Engineer: Which surface of the target does the binder cover? The target is an Hpt domain protein from Pirellulaceae, and the binder is a 91-residue minibinder.
Target: MTEEQRIRFAEALQRLAGDEDLLIAMGAMVLDDAPVVMAELQQQIEEAQLSQAASTAHKLKGLLSTFDVGGCLLTIQQIITAAKADDQAECAQSWSKCEREIRELLAEVRAVVDPVST
Starting binder: QLEEEEEEEEVGGEDFEELLRELKRLLREYFNEFAEFLEEADEEEEELEEEGASNPEFNELNERIEREMTREMRRVARKYRRVRRRLRRQQ

Backbone model:
């Protein structure tokens, strides 16, 4: 990892007692699983399966919480709140913003996991 | 069977792939358990709102979430290092 990456993910590293190998392994898992969970959440919102969407959004929150310093968890929470209020339109609007923020975070995680490809 | 052998075709990396598979299982369990914890914390937050709870009570919930995350990440780290040491002894 570069010094800039260590600064970017300093809180995650501190929780892992500085174990960069484990952080990279967790990042690889997030890169594998997050796109699948995101596709599931998007489909559930589109189909107005909002009870399921709230549960899926919690799963996504759990996945991203290791690496989130940019506020992705806040936008995921907005989706959860809207889903519990049975507000499909608000879920869809929040998802558009949330998806962009998550993809930006995942790009940063990919740079840590596979520095050559970036 | 051939696909399994192809998935393990990096012979020098066989213990590495076993470590990754074990770590992947541990991490998925961690993420699933933490997601359930966050859902339960949401319900507790709703109860605090209904009771007219104060800001210090919400701050305590948030601090508990951070402590739980740290505790679970350190638990995973200990298991990862134990598996890593075991695999090194077999080499």
């Amino acid at each position: 990892m570069t010094e800039e990456q260590r600064i970017r993910f300093a809180e995650a590293l501190q929780r892992l007692a500085g174990d960069e190998d484990l952080l990279i392994a967790m990042g690889a898992m997030v890169l594998d699983d997050a796109p699948v969970v995101m596709a599931e959440l998007q489909q559930q919102i589109e189909e107005a399966q909002l009870s399921q969407a709230a549960s899926t959004a919690h799963k996504l929150k759990g996945l991203l919480s290791t690496f989130d310093v940019g506020g992705c968890l806040l936008t995921i929470q907005q989706i959860i709140t809207a889903a519990k209020a049975d507000d499909q339109a608000e879920c869809a609007q929040s998802w558009s913003k949330c998806e962009r923020e998550i993809r930006e975070l995942l790009a940063e995680v990919r740079a840590v996991v596979d520095p050559v490809s970036t | 069977q051939l696909e399994e052998e192809e998935e393990e075709e990096e012979v020098g990396g066989e213990d590495f792939e076993e470590l990754l598979r074990e770590l992947k299982r541990l991490l998925r369990e961690y993420f699933n358990e933490f997601a359930e914890f966050l859902e339960e914390a949401d319900e507790e937050e709703e109860e605090l709102e209904e009771e007219g709870a104060s800001n210090p009570e919400f701050n305590e919930l948030n601090e508990r979430i951070e402590r739980e995350m740290t505790r679970e990440m350190r638990r995973v780290a200990r298991k990862y290092r134990r598996v890593r040491r075991r695999l090194r002894r077999q080499q």

Analyst: It covers a greasy strip with charged edges. On the target, L22, A25, M26, M29, V30 and L63 form the nonpolar part. Around them lie acidic D19, D21 and D33, basic R15, K61 and K84, and the polar H58. The binder lays helix 2 and helix 3 across this surface. In helix 2, L27, Y30 and F31 meet the nonpolar strip, while R28 pairs with the target's D33. In helix 3, M69 and M73 rest against the target's R15, and R81 pairs with its D19. The structures here are computed, and every verdict on binding is a prediction drawn from a modelled interface, not a measurement.

Engineer: Start with helix 3. What does M73T do, where M73 touches the target's R15, L16 and T66?

Analyst: It is predicted to be harmless, with no real gain, so the parent stays as it is. T73 still touches R15 and L16 but loses T66. The smaller side chain probably gives up little because most of the contact survives.

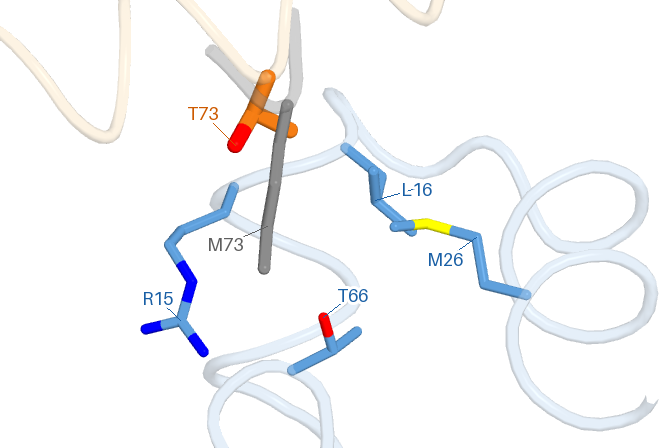
Close-up of M73T, with the old side chain in gray, the new one in orange and target residues R15, L16, M26 and T66 in blue. Throughout, dashed lines are the polar contacts of just the one model drawn; a bond that most other predictions lack is treated as absent in the text.

Engineer: Next, a double mutant, E39Y/R81Q. E39 is on helix 2 against the target's H58, and R81 is on helix 3, paired with D19.

Analyst: The modelled interaction gets weaker, and the parent is kept. Y39 still rests on H58, but Q81 has only a marginal contact with D19. Glutamine has no charge, so losing the salt bridge is a likely reason, though this mutant alone cannot separate the two substitutions.

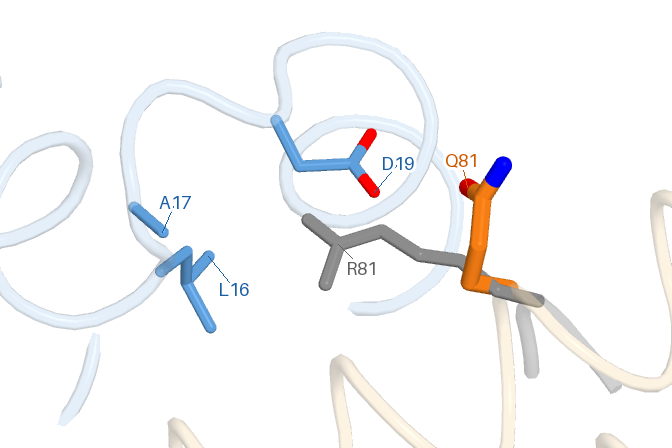
Close-up of R81Q, with target residues L16, A17 and D19.

Engineer: What if position 39 takes the opposite charge, E39R?

Analyst: Essentially no change is predicted, and the parent stays. R39 keeps the contact with the target's H58. Nearby, the binder's D42 swaps its salt bridge from K84 to K61, both on the target. The contact at H58 seems not to depend on a negative charge here.

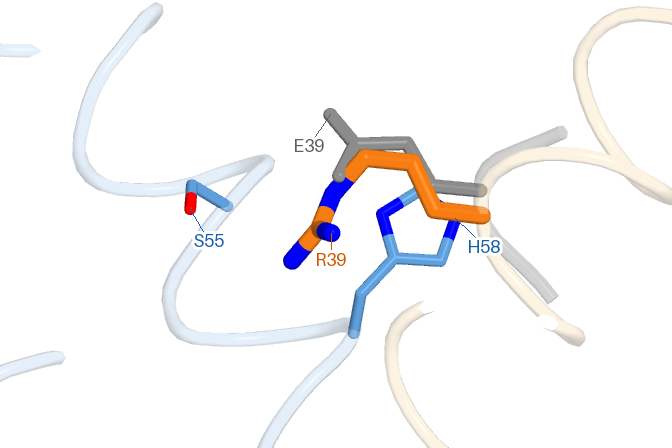
Close-up of E39R, with target residues S55 and H58.

Engineer: And F34L, in the middle of helix 2, where F34 sits against the target's S65?

Analyst: This one is a predicted gain, so F34L is carried into the parent. L34 rests on the target's G62 instead of S65. Some contacts disappear elsewhere, including M69 with R15 and R84 with D21, so the contact list doesn't fully explain the gain. A smaller nonpolar side chain may simply suit this spot better.

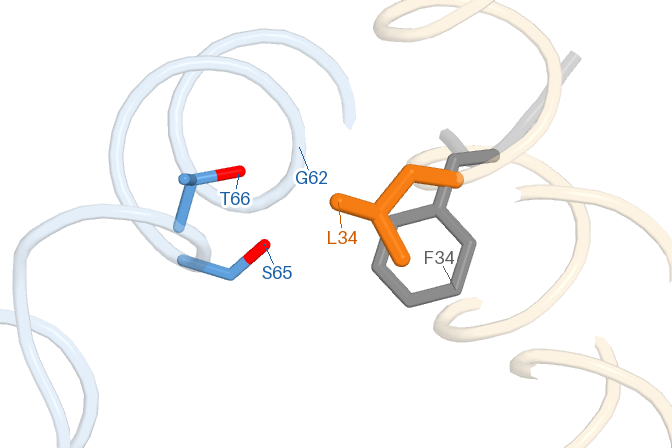
Close-up of F34L, with target residues G62, S65 and T66.

Engineer: On that parent, what does Y80F do? Y80 is on helix 3, against the target's L22.

Analyst: It is expected to hurt, and the parent is unchanged. F80 actually touches more of the target: D21, L22 and A25. But the neighboring R81 loses both its hydrogen bond to the backbone of L16 and its salt bridge with D19. Those polar losses may outweigh the added nonpolar contact.

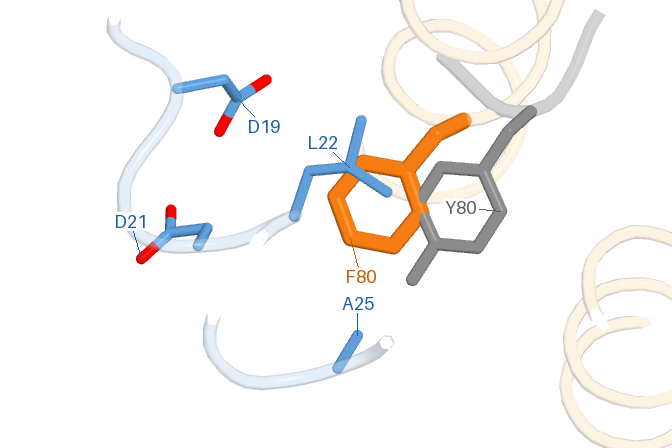
Close-up of Y80F, with target residues D19, D21, L22 and A25.

Engineer: Now two glutamates on helix 2, L27E/D42E. L27 lies on the target's A25, M26 and M29, and D42 bonds with H58 and K61.

Analyst: A large predicted loss, and the parent stays. The model can't place either new side chain reliably. A charge at position 27 would face a nonpolar patch, which is a plausible cause, but D42E is untested alone and its share is unknown.

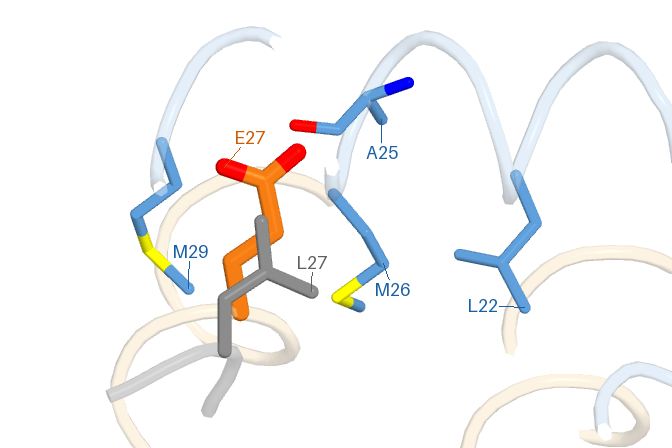
Close-up of L27E, with target residues L22, A25, M26 and M29.

Engineer: E39Y appeared earlier beside R81Q. What does it do by itself?

Analyst: By itself it is predicted to be harmless, and the parent is kept. Y39 still covers the target's H58, as E39 did. That points to R81Q as the likelier source of the earlier loss, with the caution that the parent now carries L34.

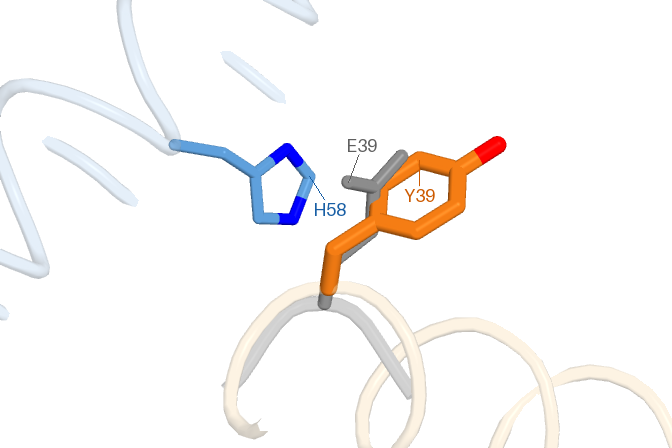
Close-up of E39Y, with target residue H58.

Engineer: Then E39D, which keeps the charge but shortens the side chain?

Analyst: The modelled interaction gets much weaker, and the parent stands. Oddly, D39 keeps its contact with the target's H58 and adds a hydrogen bond to it. The binder's F31 does lose its contact with M26, but the contacts don't convincingly explain so large a drop.

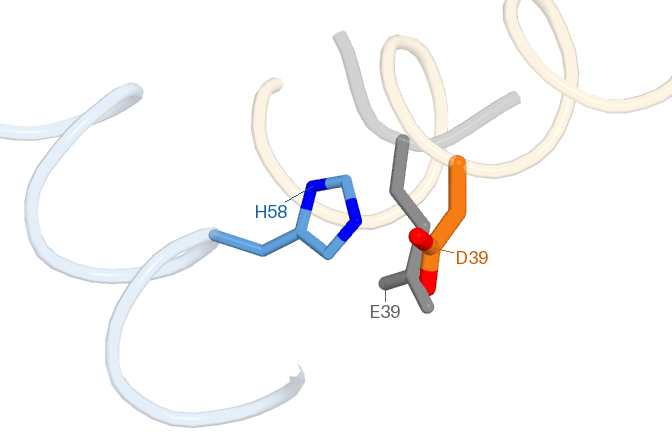
Close-up of E39D, with target residue H58.

Engineer: What about E39Q/A77V? A77 is on helix 3, just grazing the target's L22.

Analyst: The pair makes no clear difference in the prediction, so neither substitution is kept. Q39 holds the contact with H58, and V77 now rests properly on L22. R81 loses its hydrogen bond to the backbone of L16, which might offset that added nonpolar contact.

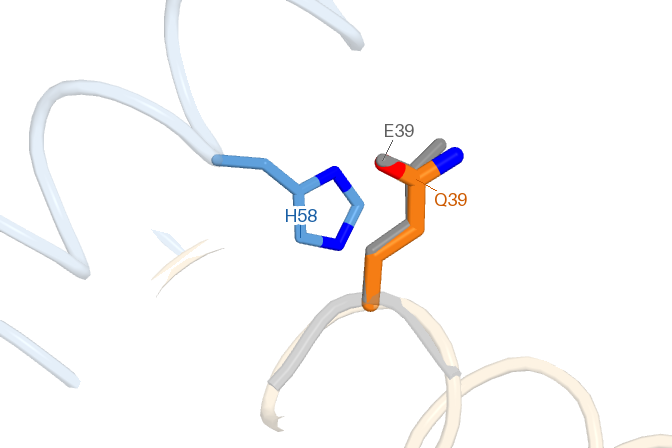
Close-up of E39Q, with target residue H58.

Engineer: And E46L, near the end of helix 2, where E46 pairs with the target's K84?

Analyst: Predicted to be harmless, and the parent is retained. L46 has no charge to pair with K84 and finds no lasting contact of its own. This salt bridge therefore seems to contribute little to the prediction.

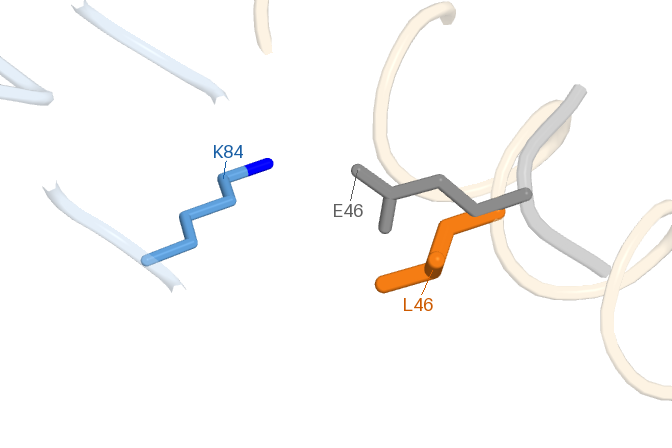
Close-up of E46L, with target residue K84.

Engineer: T70L is on helix 3, and T70 has no steady contact with the target. What happens there?

Analyst: The substitution is expected to help, and T70L joins F34L in the parent. L70 reaches the target's R15, where T70 touched nothing reliably. The larger nonpolar side chain probably adds contact along the aliphatic part of that arginine.

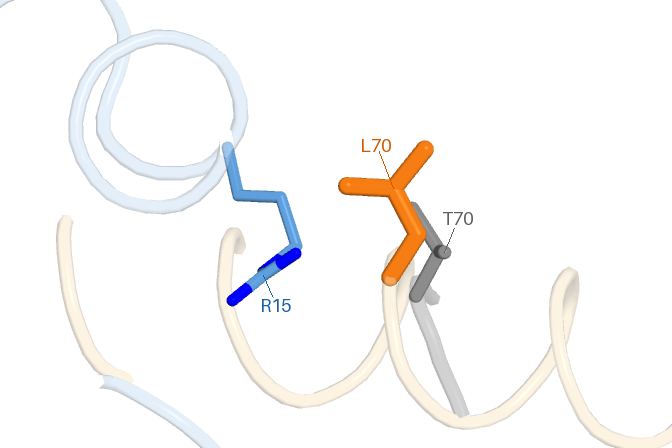
Close-up of T70L, with target residue R15.

Engineer: With that parent, what does R81F do to the arginine that holds L16 and D19?

Analyst: It is predicted to be very harmful, so R81 remains. F81 only grazes the target's D19, and both the hydrogen bond to the backbone of L16 and the salt bridge are gone. The binder's R84 picks up D21, but phenylalanine can't replace a positive charge beside an aspartate.

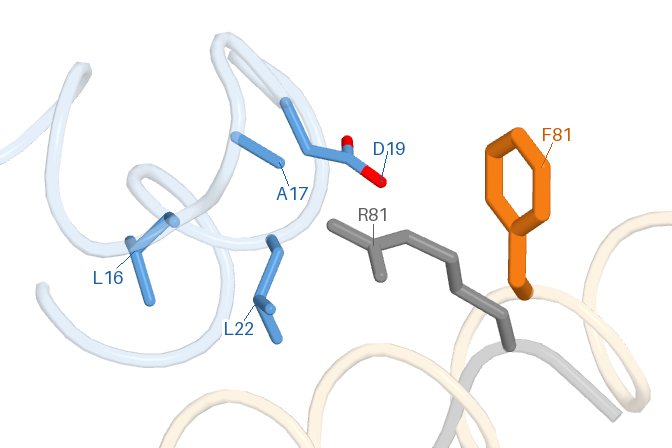
Close-up of R81F, with target residues L16, A17, D19 and L22.

Engineer: Next is E46D/M73I, with one substitution on each helix.

Analyst: The modelled interaction gets stronger, and both substitutions enter the parent. D46 keeps the salt bridge with the target's K84. I73 keeps R15 and L16 and adds M26, so extra nonpolar contact is a reasonable explanation. Still, the two were never separated, so neither can claim the gain.

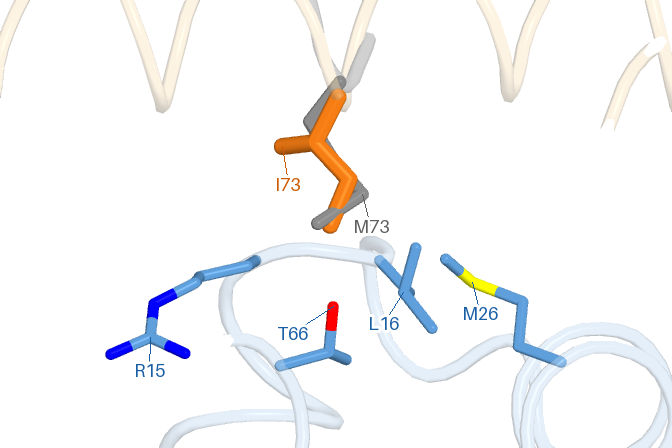
Close-up of M73I, with target residues R15, L16, M26 and T66.

Engineer: Does R28K matter, on helix 2 beside the target's M29 and D33?

Analyst: Hardly at all in the prediction, and the parent keeps R28. K28 makes the same contact with M29 and the same salt bridge with D33. Either positive side chain appears to serve.

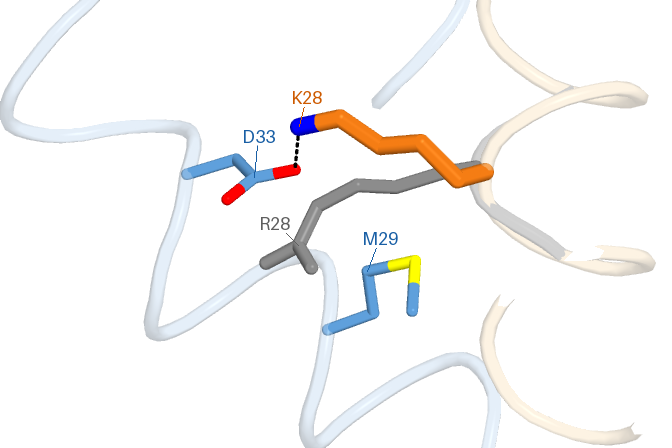
Close-up of R28K, with target residues M29 and D33.

Engineer: The parent has changed since R81F was last tried. What does it do now?

Analyst: Again there is a large predicted loss, and R81 stays. This time F81 has no steady contact with the target at all, and the bonds to L16 and D19 vanish. The same inference holds: this acidic corner favors a positive side chain.

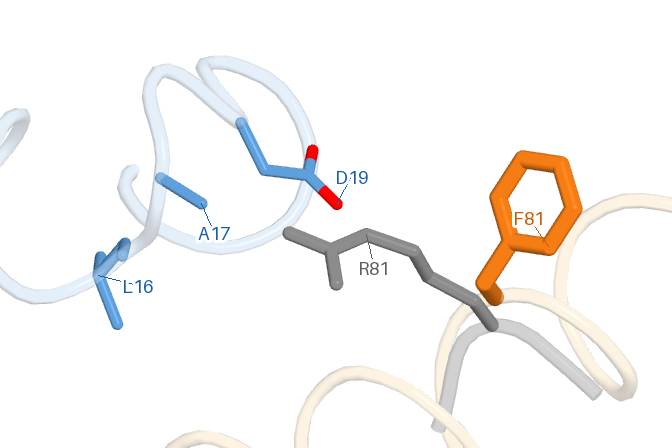
Close-up of R81F, with target residues L16, A17 and D19.

Engineer: What about a bigger aromatic at position 80, Y80W?

Analyst: It is predicted to be harmful, and the parent is unchanged. W80 spreads over the target's D21, L22 and A25, yet R81 loses L16 and D19, and R88 loses its salt bridge with D21. As with F80, wider contact seems to come at the cost of the neighboring arginines.

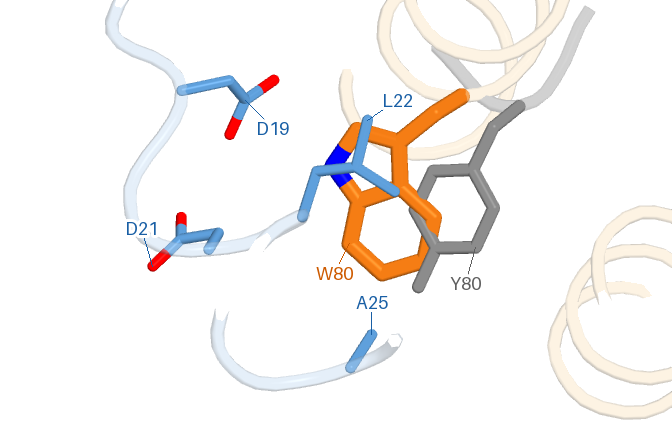
Close-up of Y80W, with target residues D19, D21, L22 and A25.

Engineer: Does adding E8R change that, as E8R/Y80W? E8 is on helix 1, without steady target contact.

Analyst: The double mutant is still a predicted loss, and the parent stands. R8 finds no steady contact either, while W80 again coincides with the loss of R81's and R88's bonds. Y80W is the likelier culprit, as it was harmful alone.

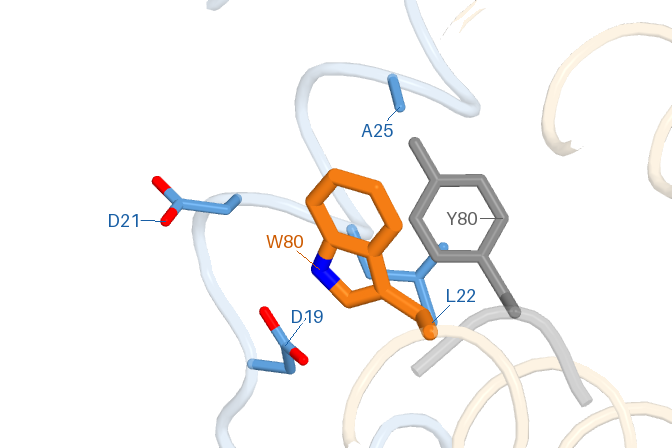
Close-up of Y80W from the E8R/Y80W mutant, with target residues D19, D21, L22 and A25.

Engineer: And L38F/Y80W, where L38 lies on the target's K61?

Analyst: The modelled interaction gets far weaker, and neither substitution is kept. F38 extends its contact to G62 and S65, and W80 gains a hydrogen bond to D19, but R81 loses L16 and D19, and D42 loses H58. W80 probably accounts for part of this; L38F was never tested alone.

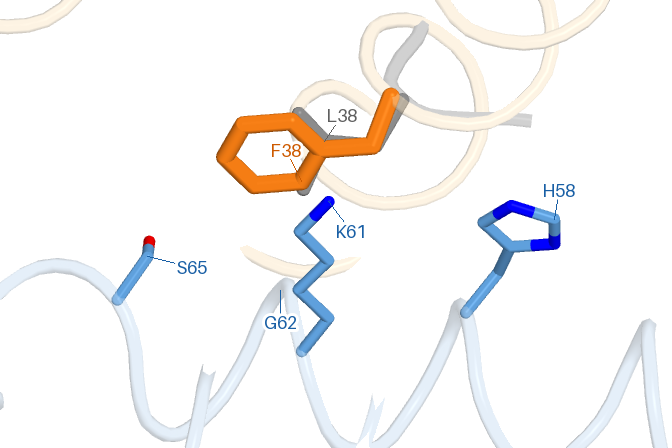
Close-up of L38F, with target residues H58, K61, G62 and S65.

Engineer: So which design ends up best?

Analyst: The last parent, which carries F34L/E46D/T70L/M73I. It is predicted to bind far more strongly than the starting design.
Final binder: QLEEEEEEEEVGGEDFEELLRELKRLLREYFNELAEFLEEADEEEDELEEEGASNPEFNELNERIEREMLREIRRVARKYRRVRRRLRRQQ

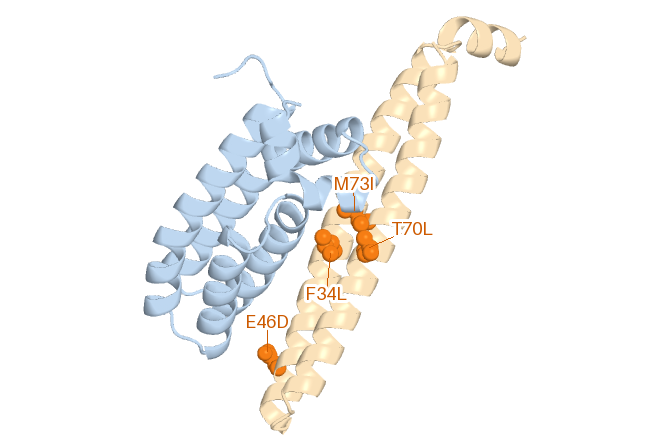
The whole final complex, with the target in pale blue, the binder in pale orange and the side chains that differ from the start as orange spheres.

Engineer: What does this target want from a binder?

Analyst: The predictions favor a nonpolar helix 2 face, with L27, Y30 and F31 over the target's A25, M26, M29, V30 and L63. Avoid a charge at position 27, though that warning comes from a double mutant. Position 34 prefers leucine to phenylalanine. On helix 3, L70 is favored against R15, and I73 looks suitable beside L16 and M26, with its credit shared with D46.

The firmest polar lesson is R81: keep its positive charge near D19, since phenylalanine fails there twice. Keep Y80 next to it, because both F and W are predicted to hurt. Position 28 accepts arginine or lysine opposite D33. Position 39 tolerates E, Y, R and, alongside A77V, Q against H58, but aspartate is best avoided, for reasons the contacts leave open. Position 46 is forgiving. Above all, more contact at one residue is no guarantee of a better prediction if its neighbors lose theirs.